Mutating a minibinder against a Capnocytophaga DUF2262 protein

The target is a DUF2262 domain-containing protein from Capnocytophaga.

Target sequence: MSNYQFSKEDGIAISTKEVYLKNLHQNAFIWVYTENENFNDFSPKQKVAFEEFLNTENALEQIKEKTKSYYDYLLAQKRIKQQENDSFELDFEAIALPSQAENPKNIVFVLANTNWLLANSKFYMELEIRFENGILMHICELSGEYIFPQ

Starting minibinder sequence: MLSEEQAEEIVEELKEKVKKNGKVSEEEKKLAEKLVKAEDNEEAGRIALRLQPYNIKRPFKLLYYGFGGKSNGKMDLEKAKKFLSKAYEVIQ

Folding the sequences together gives this model.
Amino acid sequence: MSNYQFSKEDGIAISTKEVYLKNLHQNAFIWVYTENENFNDFSPKQKVAFEEFLNTENALEQIKEKTKSYYDYLLAQKRIKQQENDSFELDFEAIALPSQAENPKNIVFVLANTNWLLANSKFYMELEIRFENGILMHICELSGEYIFPQ
Amino acid sequence: MLSEEQAEEIVEELKEKVKKNGKVSEEEKKLAEKLVKAEDNEEAGRIALRLQPYNIKRPFKLLYYGFGGKSNGKMDLEKAKKFLSKAYEVIQ
């Protein structure tokens, strides 16, 4: 039984079950870029990158800090209106591992959605968060706007 | 959390987009159908993730995550499916 479902059209394998990510305090899927239709387990380099990311204990705090700063920026620019009891939670969809057999920077992407903008439906954001060697490098919306660094 | 009024606005915006752009692929329709028919939150979440490369992703993800989200506790899949079904009808 495979732990992953391969999609040839997308060049990806997605885990059949969510995995608890201790550093993000949420379950999320594992997304692997691959041409291998029989993908079933991480390469040694992918395993190193994944474990290093999980050991980045302040990852969630850093992500929340930067997304909160962006929320404050949007309020100041009057691009959104403050909602009563806004939640500053994020829904983590997946972590994504590069297809490369060698990953010298231990790159891990976190794919997330903003929960705090749902009441402002036109500002719902899908985030791509990049870590390299356990260091948060940038956050951007999938449409291309940088949230961090600005 | 989305209100039902906000969810209706999302469906109407999708309708306007489909009228303007015209094309929703068969693959997009199949994924949307699978999302509407998903039996639990884990299945639905996996399907929603597969929408990422498609033009319909934003309205369907917004309707899916808008009624509870993982970070807010229990997903109200039945309410989400009500509006996902409406969106599915729009893309036919």

All structures and binding outcomes described here are computed predictions, and none has been measured.

The first mutant carries R46E. In the starting design, Arg46 on the binder's third helix lies against the target's Ile14, Thr16 and Phe29 and hydrogen-bonds to the Thr16 backbone. Against that design, the mutant loses heavily on predicted affinity. It has no reliable bound position, perhaps because a short, charged glutamate covers this largely nonpolar patch poorly. The starting sequence remains the working design, the one from which each new mutant is made.

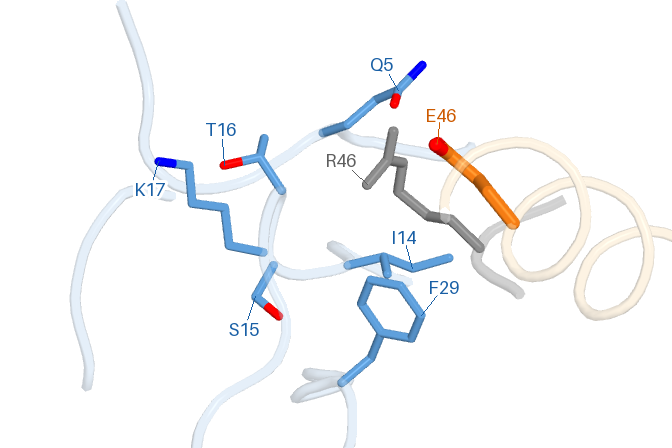
R46E is shown near target Ile14, Thr16 and Phe29, with the old side chain gray, the new one orange and target residues blue. Here and below, any dashes link polar atoms that lie close in one sampled model; the text follows the consensus of the predictions, so the two can differ.

K61E reverses a charge on the binder's fourth helix, where Lys61 forms a salt bridge with target Glu93 and rests on target Tyr124. Compared with the working design, it is predicted to reduce affinity greatly. No convincing complex emerges, and Lys61 stays. The likely cause is that an attractive pair has become two carboxylates that repel each other.

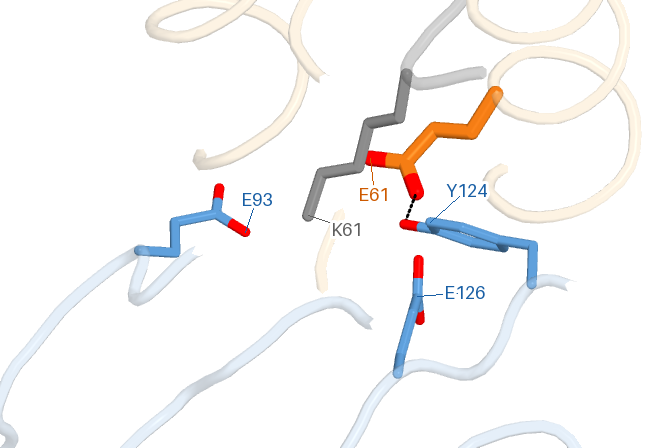
K61E is shown with target Glu93, Tyr124 and Glu126.

The neighboring binder residue, Leu62, also leans on target Tyr124, and the next mutant is L62R. In the modelled complex, this is a strongly affinity-reducing change. The binder cannot be placed with confidence, so leucine is retained. A long, charged side chain may be a poor substitute for a compact hydrophobic one beside this ring.

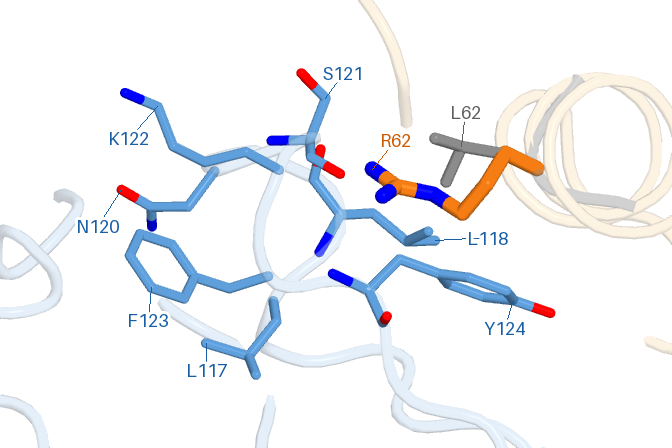
L62R is overlaid on the working design's pose near target Leu118, Lys122 and Tyr124.

L49F enlarges a residue on the binder's third helix that contacts target Ile14, Phe29, Trp31, Glu93 and Ala94. Modelling suggests that it severely hinders recognition of the target. The mutant finds no dependable binding mode and is discarded. Leucine probably fills this mostly hydrophobic site already, leaving too little room for a rigid ring.

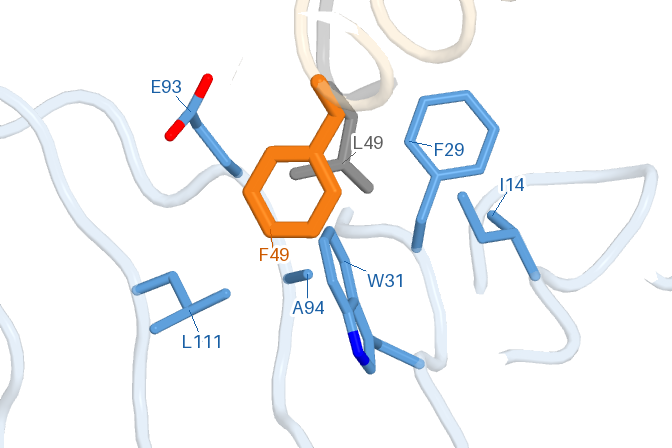
L49F is overlaid on the working design's pose among target Ile14, Phe29, Trp31 and Ala94.

A double mutant combines R46K with P53N. Binder Arg46 covers target Ile14, Thr16 and Phe29, while Pro53, in a binder loop, only grazes target Asp10. Against the working design, the pair loses on predicted affinity and is not kept. Lys46 still touches Phe29 and hydrogen-bonds to target Gln5, but gives up Ile14 and Thr16. Asn53 remains at the fringe of Asp10, and binder Leu49 also loses contact with Ile14. Uncovering Ile14 may explain the decline, although this mutant cannot separate the two mutations.

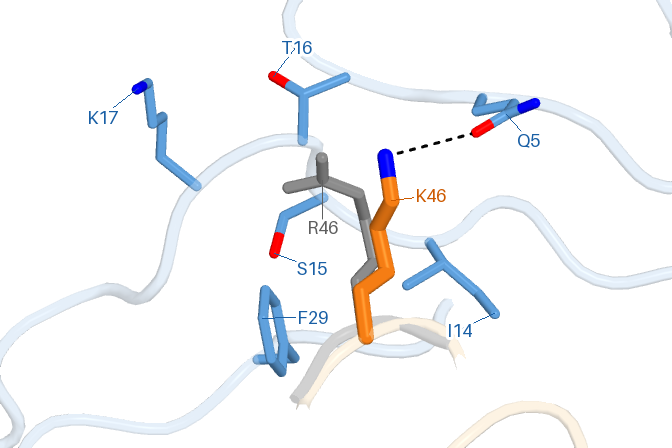
The R46K mutation of the double mutant is shown with target Gln5, Ile14, Thr16 and Phe29.

Next, R46K is made alone, replacing the same arginine while leaving binder Pro53 in place. Compared with the working design, it is predicted to reduce affinity sharply. The bound arrangement is uncertain, and the mutation is dropped. Positive charge appears insufficient here, perhaps because lysine lacks the broad, flat end of arginine. The comparison also suggests that P53N softens the loss in the double mutant, though the contacts do not show how.

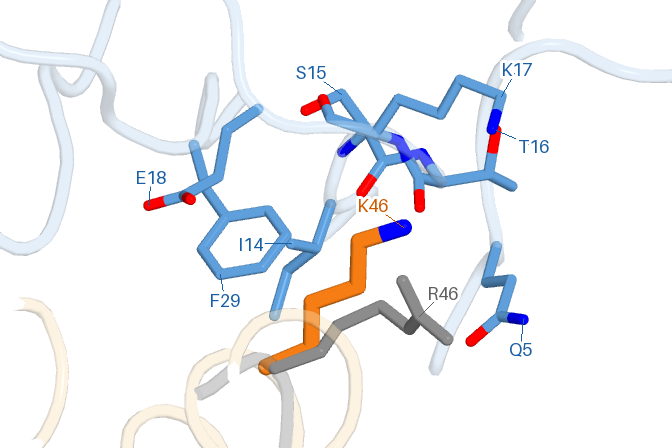
R46K is overlaid on the working design's pose near target Ile14, Thr16 and Phe29.

R50Y and L62F together put aromatic rings on the binder's third and fourth helices, where Arg50 touches target Ile14 and Leu62 touches target Tyr124. For the binder in complex with the target, the combination is computed to be strongly affinity-reducing. It yields no trustworthy structure of the complex, and neither mutation is retained. Either ring could crowd the interface, but the loss cannot be assigned to one of them.

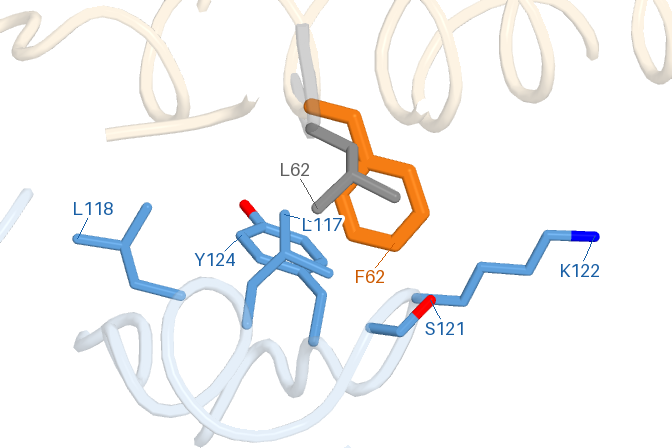
L62F is shown with target Leu118, Lys122 and Tyr124.

R58Y alters the binder's fourth helix, where Arg58 lies against target Tyr124 and hydrogen-bonds to the backbones of target Lys122 and Tyr124. The model suggests that it leaves recognition about the same. Tyr58 preserves the packing on Tyr124 without the hydrogen bonds, so those bonds may add little, or the ring may compensate for them. The working design keeps Arg58.

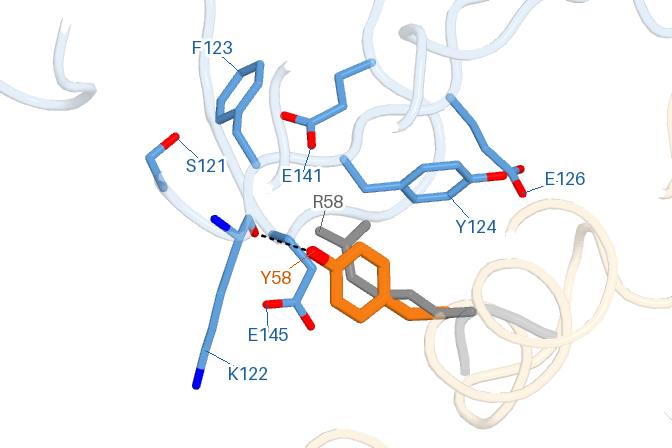
R58Y is shown with target Lys122, Tyr124 and Glu141.

R46F returns to the binder arginine that spans target Ile14, Thr16 and Phe29. Against the working design, this mutant wins on predicted affinity. Phe46 gives up the hydrogen bond to Thr16 but touches all three residues and adds target Gln5, while binder Leu62 gains a contact with target Leu118. A broad, flat surface, which arginine and phenylalanine offer more fully than lysine or glutamate, seems to matter more here than charge. R46F enters the working design.

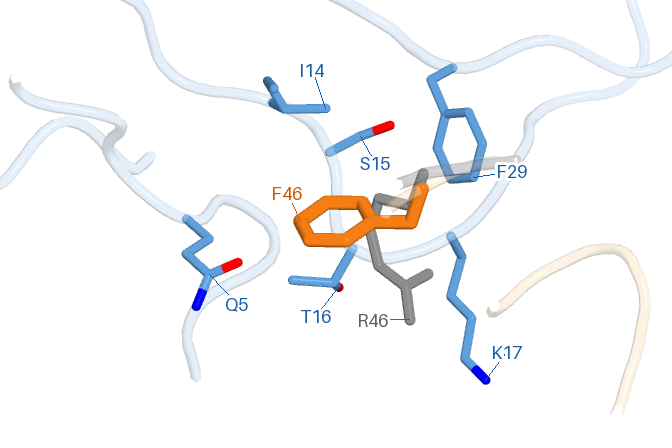
R46F is shown with target Gln5, Ile14, Thr16 and Phe29.

S71A removes a hydroxyl group from a binder loop. Ser71 sits against target Asp91 and hydrogen-bonds to it through both side chain and backbone. Compared with the working design, the mutation is predicted to enhance affinity. Ala71 keeps the backbone bond and now rests against target Glu89. The hydroxyl's bond may not repay the cost of shedding water, whereas a methyl group can pack at little cost. S71A is carried forward with R46F.

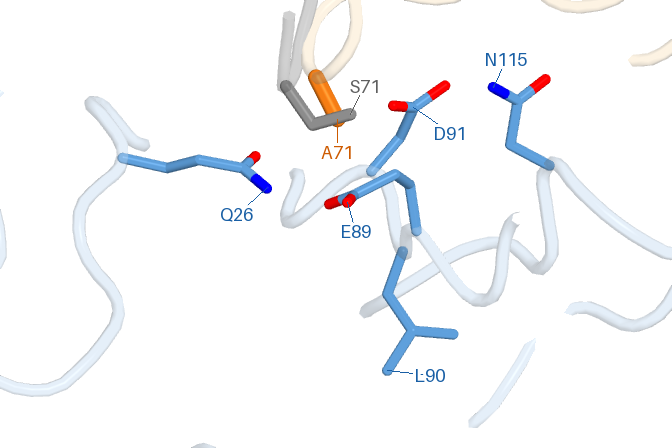
S71A is shown with target Glu89, Asp91 and Asn115.

A71K puts a positive charge at the same binder position, where alanine contacts the target's acidic Glu89 and Asp91. In the predicted complex, this is an affinity-reducing change. Lys71 only brushes Asp91, and three other contacts disappear: binder Leu49 with target Ile14, binder Tyr65 with target Asn113, and the backbone hydrogen bond from binder Lys70 to Asp91. The longer side chain probably keeps the loop from settling closely and shifts the binder. Ala71 stays.

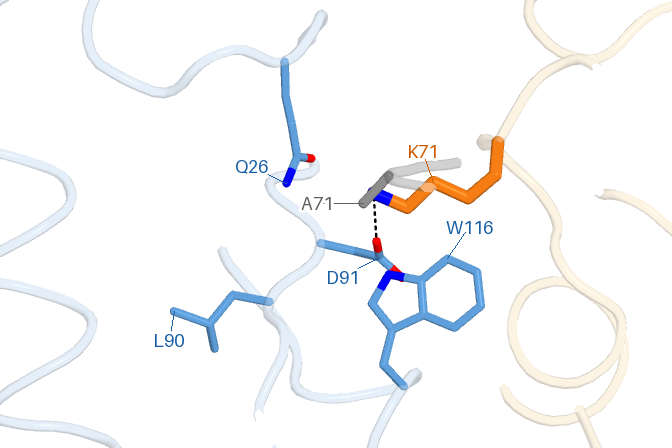
A71K is shown near target Gln26, Asp91 and Trp116, with the previous binder overlaid on the new pose.

F46K replaces the binder ring that covers target Gln5, Ile14, Thr16 and Phe29. Modelling suggests that it greatly hinders recognition relative to the working design. No well-defined complex results, and Phe46 is kept. This agrees with the earlier lysine mutants and supports the inference that a slender, charged side chain suits the patch poorly.

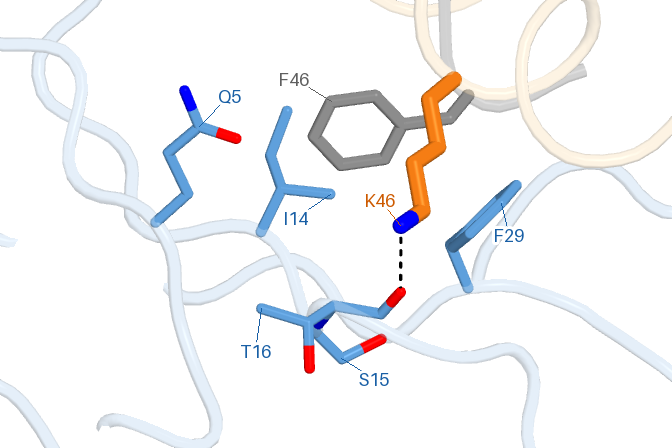
F46K is shown with target Gln5, Ile14, Thr16 and Phe29.

Another double mutant joins K17Q and K57R. The binder's Lys17, on its first helix, makes no lasting contact with the target, while Lys57, on its fourth, lies against target Glu126 and forms a salt bridge with it. Against the working design, the pair wins on computed affinity. Gln17 likewise has no regular partner, Arg57 maintains both interactions with Glu126, and binder Tyr65 loses a hydrogen bond to target Glu93. Arginine may pair more favorably with the carboxylate, but the contacts do not explain the gain, and neither mutation is tested alone. Both join the working design.

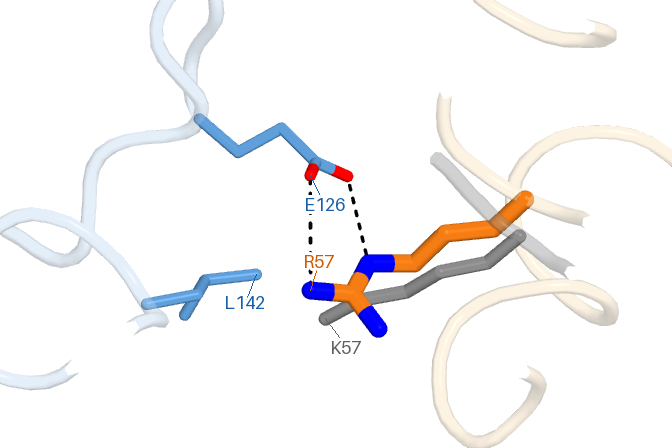
K57R is shown with target Glu126 and Leu142.

A48L adds bulk to the binder's third helix at Ala48, which has no consistent contact with the target. Compared with the working design, it is predicted to reduce affinity. Leu48 does not engage the target either, so the contacts offer no explanation. The larger side chain might disturb the binder's own packing. Alanine is retained.

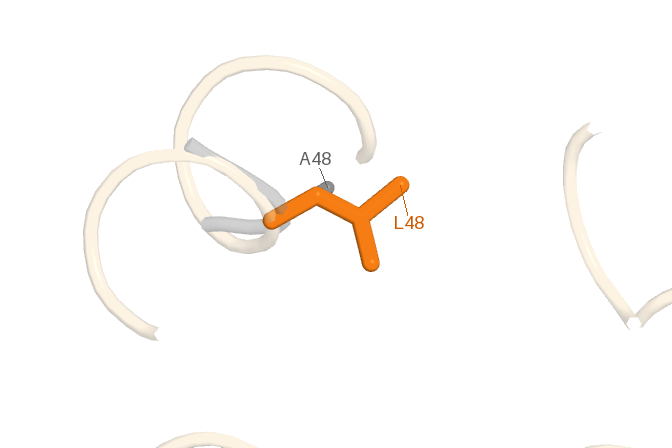
A48L is shown with no target residue near enough to be drawn.

K70E reverses a charge in the binder loop. Lys70 forms a salt bridge with target Glu18 and hydrogen-bonds to the backbones of target Asn27 and Phe92. It also lies against target Asp91 and bonds to it through its own backbone. For the modelled complex, the mutation is a severely affinity-reducing change. The binder's placement becomes unreliable, so Lys70 stays. A glutamate side chain cannot donate hydrogen bonds to backbone carbonyls and would probably be repelled by Glu18 and Asp91.

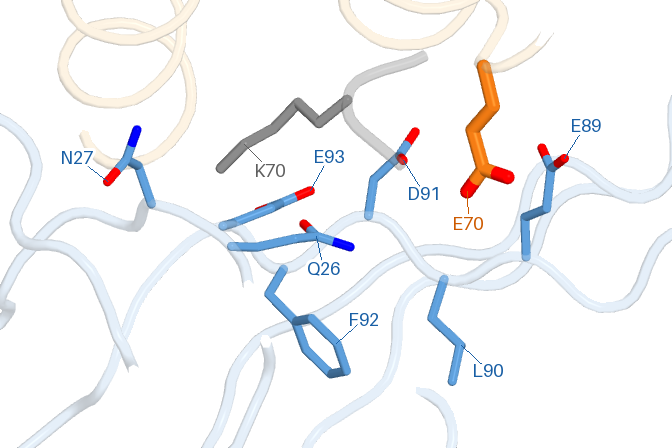
K70E is overlaid on the working design's pose near target Asn27, Asp91 and Phe92.

R57H shortens the binder side chain that rests on target Glu126 and pairs with its charge. The model suggests that it hinders recognition relative to the working design. His57 hydrogen-bonds to Glu126, but the packing and salt bridge are gone. Histidine is mostly uncharged at neutral pH and has less reach than lysine or arginine, which probably accounts for the loss. Arg57 is kept.

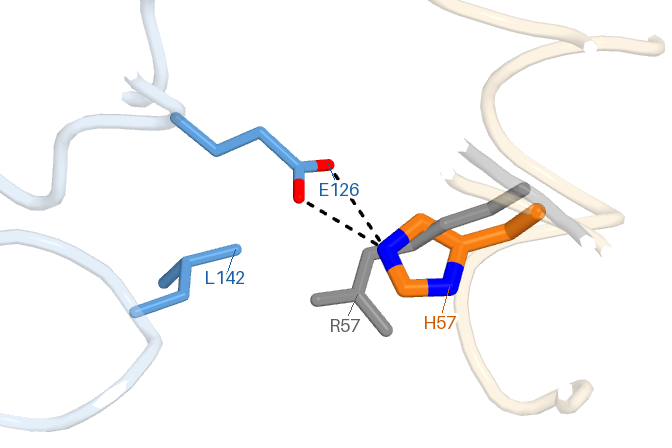
R57H is shown with target Glu126 and Leu142.

The best design overall therefore carries K17Q, R46F, K57R and S71A. It is predicted to bind far better than the starting design, and its interface is modelled with confidence.

Final sequence: MLSEEQAEEIVEELKEQVKKNGKVSEEEKKLAEKLVKAEDNEEAGFIALRLQPYNIRRPFKLLYYGFGGKANGKMDLEKAKKFLSKAYEVIQ

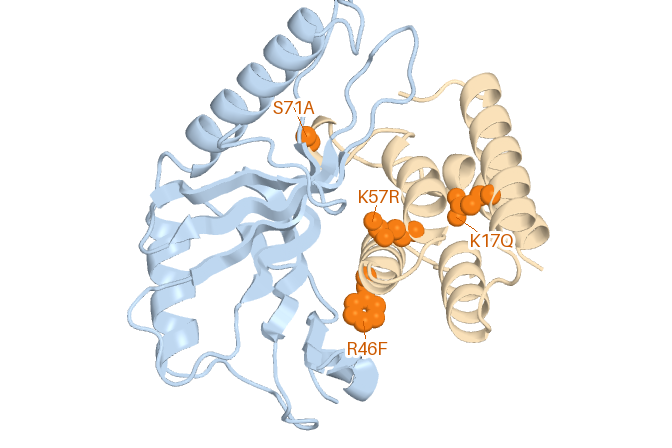
The whole final complex is shown with the target pale blue, the binder pale orange and the side chains that differ from the start as orange spheres.

For this target, the predictions favor a binder that combines well-fitted hydrophobic residues with positive charges facing acidic ones. On the binder's third helix, phenylalanine at position 46 and leucine at 49 cover the target patch around Ile14, Phe29 and Trp31. On the fourth, leucine at 62 meets target Tyr124, while long basic side chains at 57 and 61 pair with target Glu126 and Glu93. Position 58 is more tolerant, accepting arginine or tyrosine. In the binder loop, the favored arrangement is lysine at 70, reaching target Glu18 and nearby backbone groups, followed by a small alanine at 71.

The predictions disfavor glutamate at binder positions 46, 61 and 70, lysine at 46 or 71, arginine at 62 and histidine at 57. They also argue against added bulk at 49, and at 48 even though it makes no steady target contact. Much of this target surface is acidic, but a positive charge appears to help only where the side chain carrying it also fits.